# Designing a minibinder against a Yx(FWY)xxD-motif lipoprotein

How does a pair of helices grip a surface where nonpolar side chains lie beside charged ones? The target, a predicted lipoprotein from Hyphomicrobiales with a conserved Yx(FWY)xxD motif, poses this problem for a 63-residue minibinder. All structures and binding effects here are inferred by computation, not observed.

Target: MLRMNALAVLMVAIAGLSSAEAKTVEPVKIVKTQNGRVLADPKGMTLYTFDKDHMGRSECTLLCAAVWPPLMATKGQKPSDAWTLVKRANGSMQWAYKGRPLYTYRVDMKPGDISGEGVEGEWHIAKP

Starting binder: QPSREELLFRLLMVLMDEAVETGNDEIMEQAYELYKKYKDSDNPHARDAMNHIKEKYDKVKAQ

Here is the predicted structure of the unmutated complex.
């Protein structure tokens, strides 16, 4: 009988954590747009990928990174199969989704802005 | 509302100012490469940003 109580406690904990919007183990939000669902940072700012990046390696540095700030990992966040960490040259850790490093765009002024789509033909909205 | 391009050029001016203030020579040199490429642009916002970058760069190099 005690083994069934452990499963029931686990099911209650899962139910208590089930929020489709707030999967707290993931570093991003999924935001619905007219063009489908997009990845956004915790403040709702659109995330982008860069075509010159390699799987798990970020090529956007210096002035590029000042225009396109990397999505930084915070203390206590853990990687998963789809969510990995890329170490930057300065030692900071950047989130990658399916191996693609993620960035915001400083020209975007508010949540829902997508001004970075297609910039230089190399920047694209990150999709789930 | 300013265009996406106008906002980018305003941001580049701010980034040049920040690089000068913090002594970030690598960013200053990258910004100066943008000046060299785009100094004769027909876009007035681009010209303003490129002129700003050149003025700041020249002042740093004269010191």
């Amino acid at each position: 009988m005690l083994r069934m109580n452990a499963l029931a406690v686990l099911m209650v904990a899962i139910a208590g954590l089930s929020s489709a919007e707030a999967k707290t183990v993931e570093p991003v939000k999924i935001v619905k747009t007219q063009n489908g669902r997009v990845l956004a940072d915790p403040k709702g700012m659109t995330l982008y990928t860069f075509d010159k990046d390699h799987m798990g390696r970020s090529e956007c540095t210096l002035l590029c990174a000042a225009v396109w700030p990397p999505l930084m990992a915070t203390k206590g966040q853990k990687p998963s199969d789809a969510w990995t960490l890329v170490k930057r040259a300065n030692g900071s850790m950047q989130w990658a989704y399916k191996g693609r490093p993620l960035y915001t765009y400083r020209v975007d002024m508010k949540p829902g802005d997508i001004s970075g789509e297609g910039v230089e033909g190399e920047w694209h909205i990150a999709k789930p | 509302q300013p265009s996406r391009e106008e906002l980018l050029f305003r941001l580049l001016m701010v980034l040049m100012d920040e690089a000068v203030e913090t002594g970030n020579d690598e960013i200053m040199e990258q910004a100066y490469e943008l000046y060299k490429k785009y100094k004769d642009s027909d876009n007035p916002h681009a010209r303003d940003a490129m002129n700003h970058i050149k003025e700041k760069y020249d002042k740093v190099k004269a010191q």

The site spans helical residues Leu63, Ala66 and Val67 and loop residues Leu62, Tyr105, Arg106, Val107, Met109 and Ser115. Below, residues numbered above 60 are the target's, and the rest are the binder's. Each variant is made from and compared with the baseline, the best design so far.

## Threonine in place of Asp25

Asp25, in the binder's second helix, makes no lasting target contact. Threonine is predicted to strengthen binding and enters the baseline. It makes no lasting contact either, so the interface does not explain the gain.

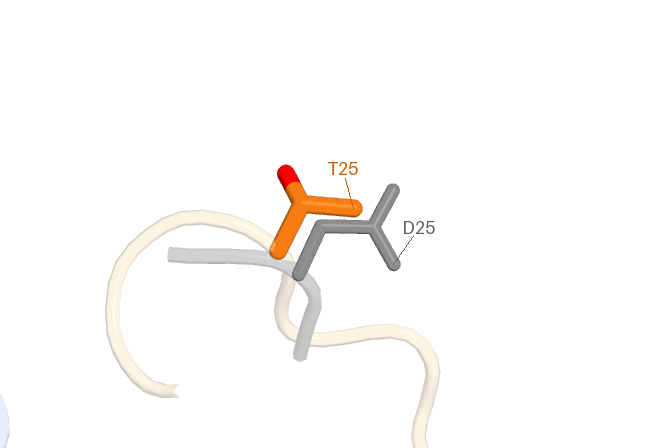
Threonine (orange) in place of Asp25 (gray), with no target residue (otherwise blue) near enough to draw. Here and below, any dashes link polar atoms that lie close in one sampled model; the discussion ignores those that don't recur across predictions.

## Valine in place of Gln30

Gln30 lies against the target's Leu62 and Leu63 and hydrogen-bonds to the Leu63 backbone. Valine brings a large predicted loss and is dropped. No reliable bound arrangement emerges, perhaps because valine's short, nonpolar side chain cannot make that bond.

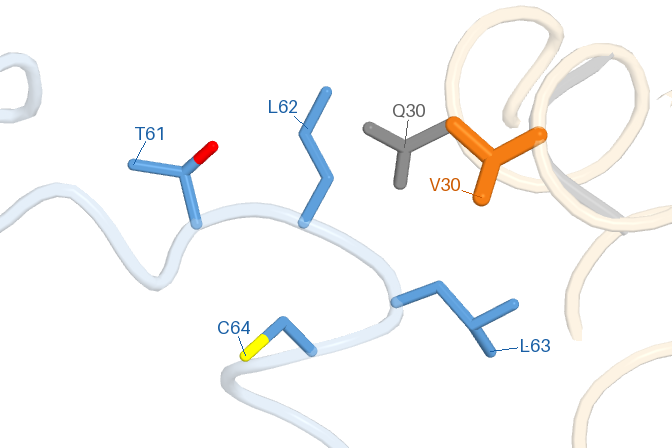
Valine in place of Gln30, overlaid on the baseline pose near target Leu62 and Leu63.

## Isoleucine in place of Leu15

Leu15, in the first helix, touches the target's Leu63 and Ala66. The swap gives a large predicted gain and is kept. Isoleucine meets Ala66 and Val67, while the binder's Glu18 gains a salt bridge to Arg106 and Leu34 regains its starting contact with Leu63. Branching nearer the backbone may seat the helix better.

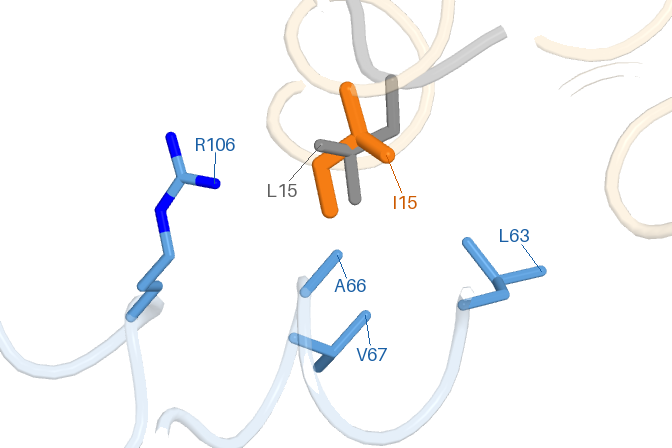
Isoleucine in place of Leu15, near target Leu63, Ala66, Val67 and Arg106.

## Isoleucine in place of Leu8, tryptophan in place of Ala31

Leu8 rests on the target's Val107, and Ala31 grazes Leu63. The pair is predicted to weaken binding greatly, so the baseline stands. No convincing complex forms. Bulky tryptophan may crowd Leu63, but neither swap is tested alone.

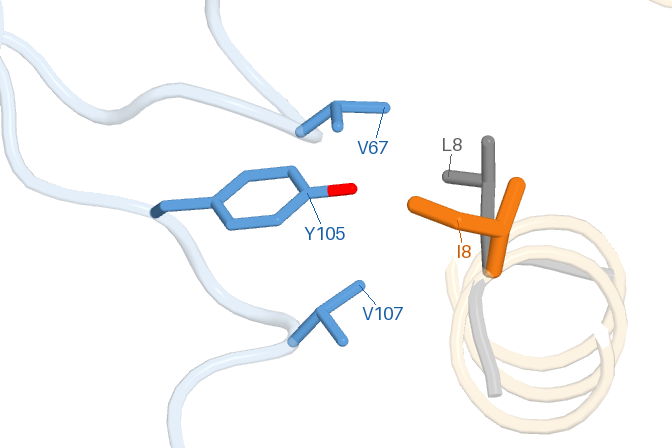
Isoleucine in place of Leu8, overlaid on the baseline pose near target Val67, Tyr105 and Val107.

## Aspartate in place of Glu26, asparagine in place of Gln30

Both original residues touch the target's Leu62, and Gln30 also engages Leu63. Shortening each by one carbon causes a large predicted loss, and neither swap stays. Asparagine keeps glutamine's contacts, hydrogen bond included, but aspartate scarcely reaches Leu62. The binder's Ile27 loses Leu63 as Leu12 picks it up. Looser packing may be responsible.

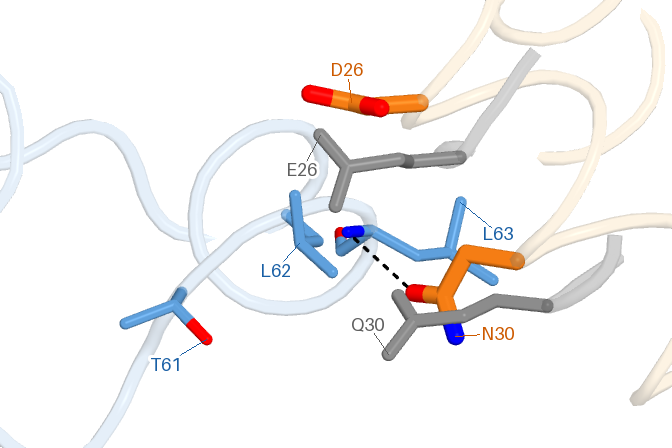
Aspartate in place of Glu26 and asparagine in place of Gln30, near target Thr61, Leu62 and Leu63.

## Lysine in place of Arg4

Arg4 touches the target's Ser115 and hydrogen-bonds to the backbones of Ser115 and Glu117. Predicted binding is about unchanged, and arginine stays. Lysine touches Ser115 without either hydrogen bond, suggesting that those bonds add little.

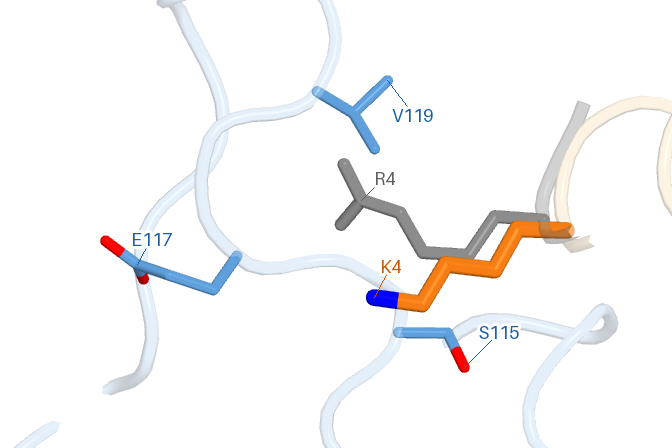
Lysine in place of Arg4, near target Ser115, Glu117 and Val119.

## Valine in place of Glu18

Glu18 forms the salt bridge with the target's Arg106. Valine is predicted to weaken binding sharply and is discarded. The binder finds no dependable placement, plausibly because an uncharged side chain cannot pair with arginine's positive charge.

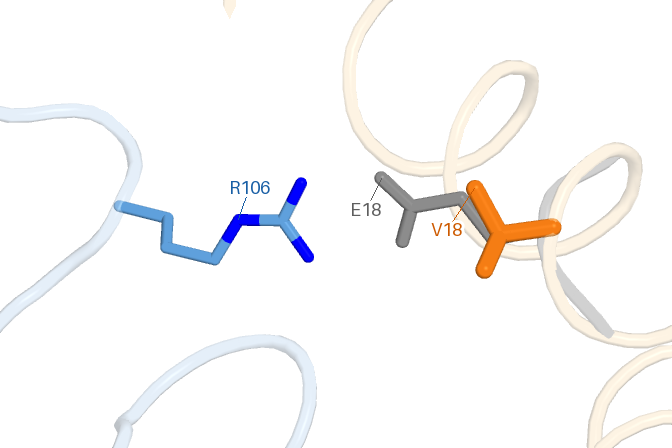
Valine in place of Glu18, overlaid on the baseline pose near target Arg106.

## Asparagine in place of Leu34

Leu34 sits against the target's Leu63. The result is a predicted loss, so leucine remains. Asparagine only brushes Leu63, and the binder's Ile27 loses its contact there. A polar amide probably covers this hydrophobic side chain poorly.

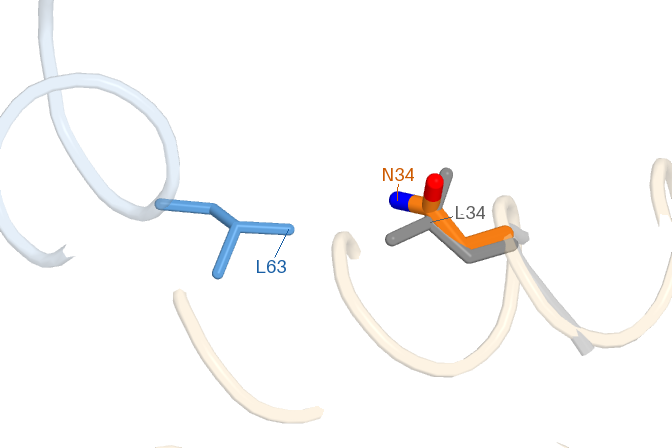
Asparagine in place of Leu34, near target Leu63.

## Glutamine in place of Leu11, lysine in place of Gln30

Leu11 contacts the target's Val67 and Arg106, while Gln30 holds Leu62 and Leu63. A large predicted loss leaves the baseline as it is. With no trustworthy complex to inspect, the cause could be added polarity beside Val67, removal of the Gln30 amide, or both.

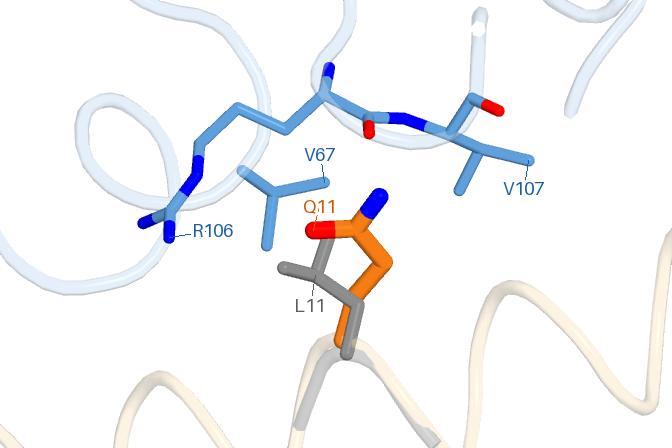
Glutamine in place of Leu11, overlaid on the baseline pose near target Val67, Arg106 and Val107.

## Methionine in place of both Glu18 and Gln30

Glu18 pairs with the target's Arg106, and Gln30 bonds to the Leu63 backbone. Binding is predicted to weaken greatly, and both swaps are dropped. The bound arrangement is uncertain. Methionine offers similar length but probably cannot replace either polar interaction.

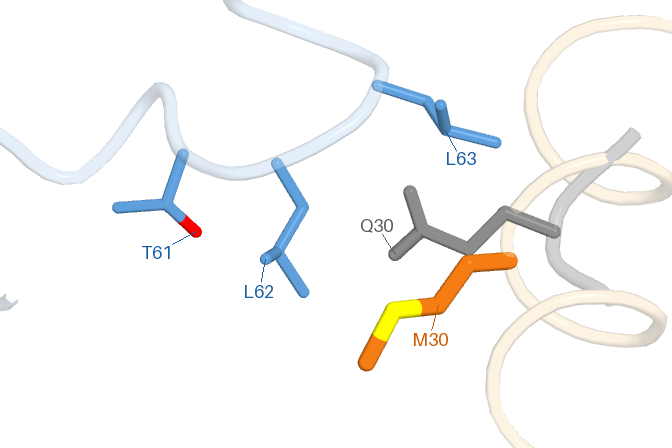
Methionine in place of Gln30, near target Thr61, Leu62 and Leu63.

## Alanine in place of Arg4, glycine in place of Glu18

Arg4 reaches the target's Ser115 and Glu117, and Glu18 reaches Arg106. This variant shows a large predicted loss and is set aside. It has no well-defined complex. Glycine removes the bridging charge and may loosen the helix, though alanine's share is unknown.

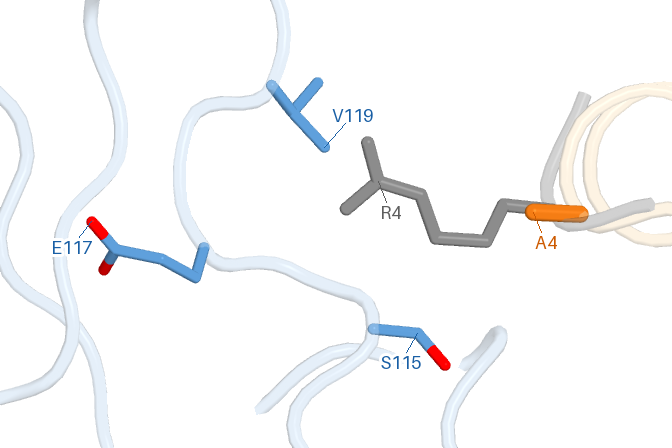
Alanine in place of Arg4, overlaid on the baseline pose near target Ser115, Glu117 and Val119.

## Methionine in place of Ile15

Ile15 nestles against the target's Ala66 and Val67. The predicted loss is large, and isoleucine stays. Although methionine is also hydrophobic, the binder no longer docks convincingly, suggesting that this position needs a compact, branched shape.

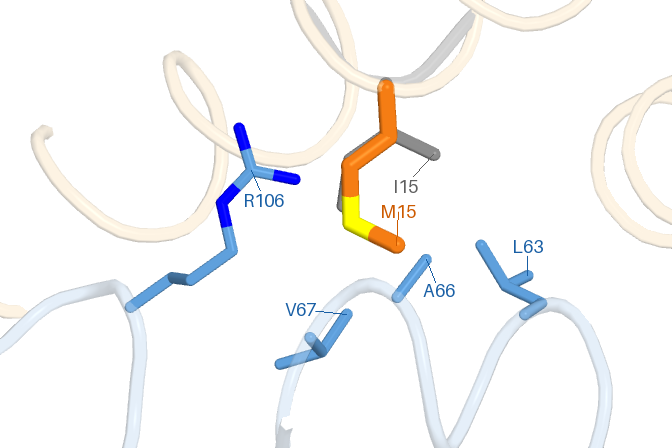
Methionine in place of Ile15, overlaid on the baseline pose near target Leu63, Ala66 and Val67.

## Tyrosine in place of Leu8, leucine in place of Ala31

Leu8 touches the target's Val107, while Ala31 hardly reaches Leu63. Together the swaps are predicted to strengthen binding, and both join the baseline. Tyrosine keeps the Val107 contact, and Leu31 presses against Leu63. The binder's Leu7 gains Met109 and Ile15 gains Leu63, while Arg4 loses its Glu117 bond and Leu34 now only skims Leu63. Broader hydrophobic coverage may explain the gain, which cannot be assigned to either swap.

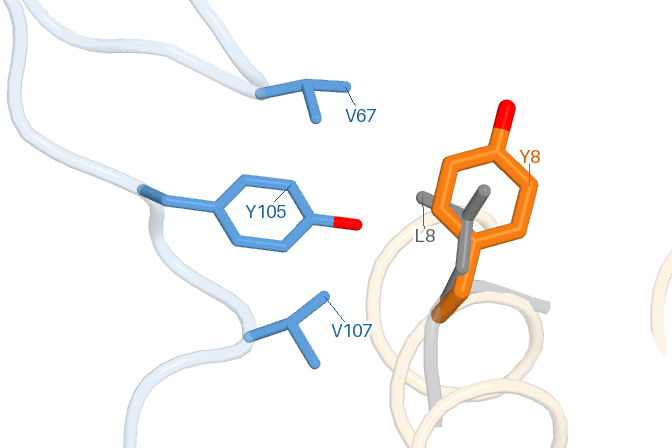
Tyrosine in place of Leu8, near target Val67, Tyr105 and Val107.

## Glutamate in place of Arg4, isoleucine in place of Glu18

Arg4 now simply rests on the target's Ser115, and Glu18 still pairs with Arg106. A predicted loss follows, so neither swap is kept. Glu4 retains Ser115, but Ile18 has no steady partner and Ile15 loses Val67. The missing salt bridge is a plausible cause, though not isolated here.

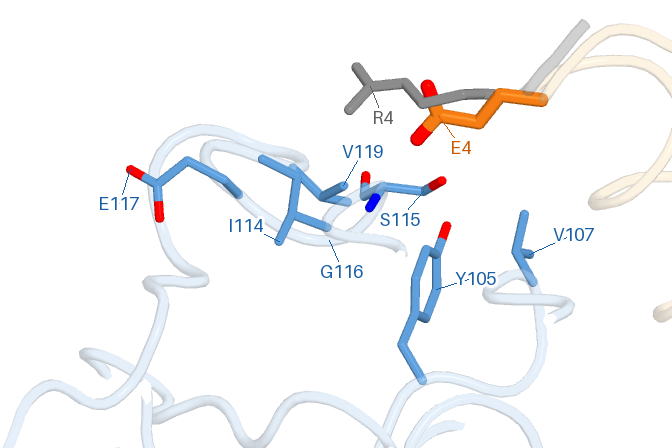
Glutamate in place of Arg4, near target Val107, Ser115 and Glu117.

## Valine in place of Leu11

Leu11 lies against the target's Val67 and Arg106. Predicted binding holds roughly level, and the baseline keeps leucine. Valine touches Arg106 and Val107, apparently trading one nonpolar contact for a comparable one.

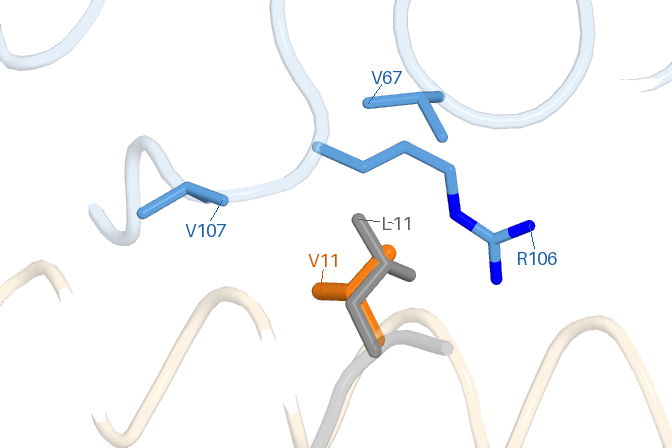
Valine in place of Leu11, near target Val67, Arg106 and Val107.

## Glutamine in place of Arg4, valine in place of Leu34

Arg4 contacts the target's Ser115, and Leu34 skims Leu63. The pair makes little predicted difference and is not adopted. Both new residues reproduce the old contacts, suggesting that these positions tolerate some variation in this baseline.

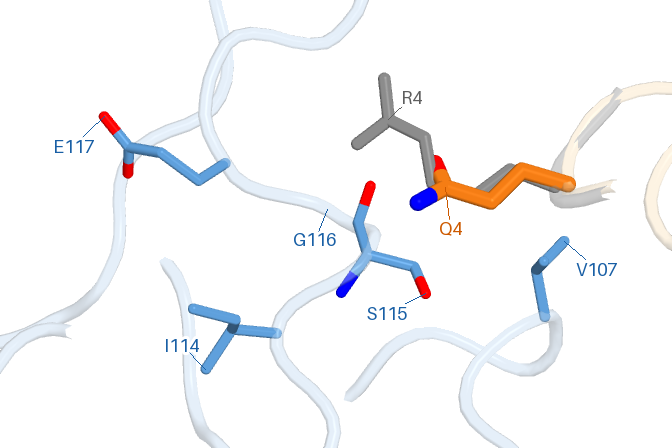
Glutamine in place of Arg4, near target Val107, Ser115 and Glu117.

## Leucine in place of both Tyr8 and Ile15

Tyr8 covers the target's Val107, and Ile15 spans Leu63, Ala66 and Val67. Restoring the starting leucines is predicted to weaken binding, so the baseline holds. Leu8 still meets Val107, but Leu15 reaches only Ala66. That narrower footprint may explain the loss, although removing tyrosine could contribute.

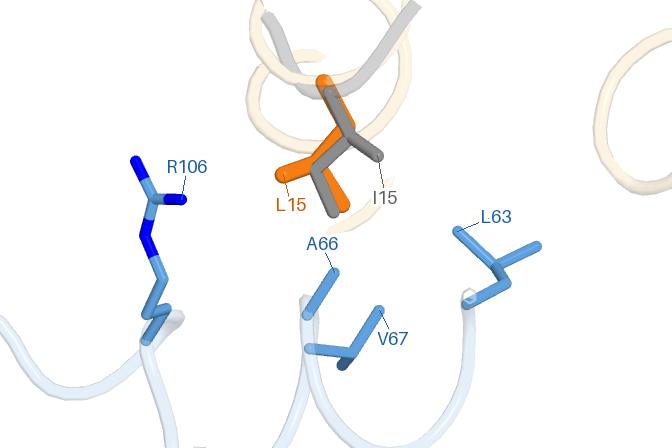
Leucine in place of Ile15, near target Leu63, Ala66, Val67 and Arg106.

## What this target wants

The best design carries Tyr8, Ile15, Thr25 and Leu31, with a confidently modelled interface and a large predicted gain over the start.

Final binder: QPSREELYFRLLMVIMDEAVETGNTEIMEQLYELYKKYKDSDNPHARDAMNHIKEKYDKVKAQ

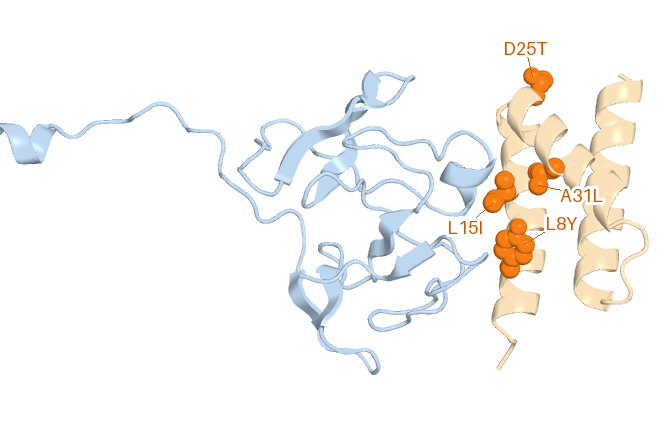
The final complex, with the target pale blue, the binder pale orange and the changed side chains as orange spheres.

The predictions favor a hydrophobic face flanked by polar anchors. On the first helix, isoleucine at 15 covers the target's Leu63, Ala66 and Val67, and glutamate at 18 pairs with Arg106. Leu7 and Tyr8 cover Val107, and either leucine or valine suits position 11. On the second helix, Glu26, Ile27, Gln30 and Leu31 surround the target's Leu62 and Leu63, with glutamine supplying a backbone hydrogen bond. Threonine is favored at 25 without a steady contact, and position 4 appears tolerant.

The predictions argue against removing the charge at 18, leucine or methionine at 15, and asparagine at 34. Every variant replacing Gln30 also shows a large predicted loss, though only valine is tested alone. Evidence against tryptophan at 31, glutamine at 11 and aspartate at 26 comes only from paired swaps.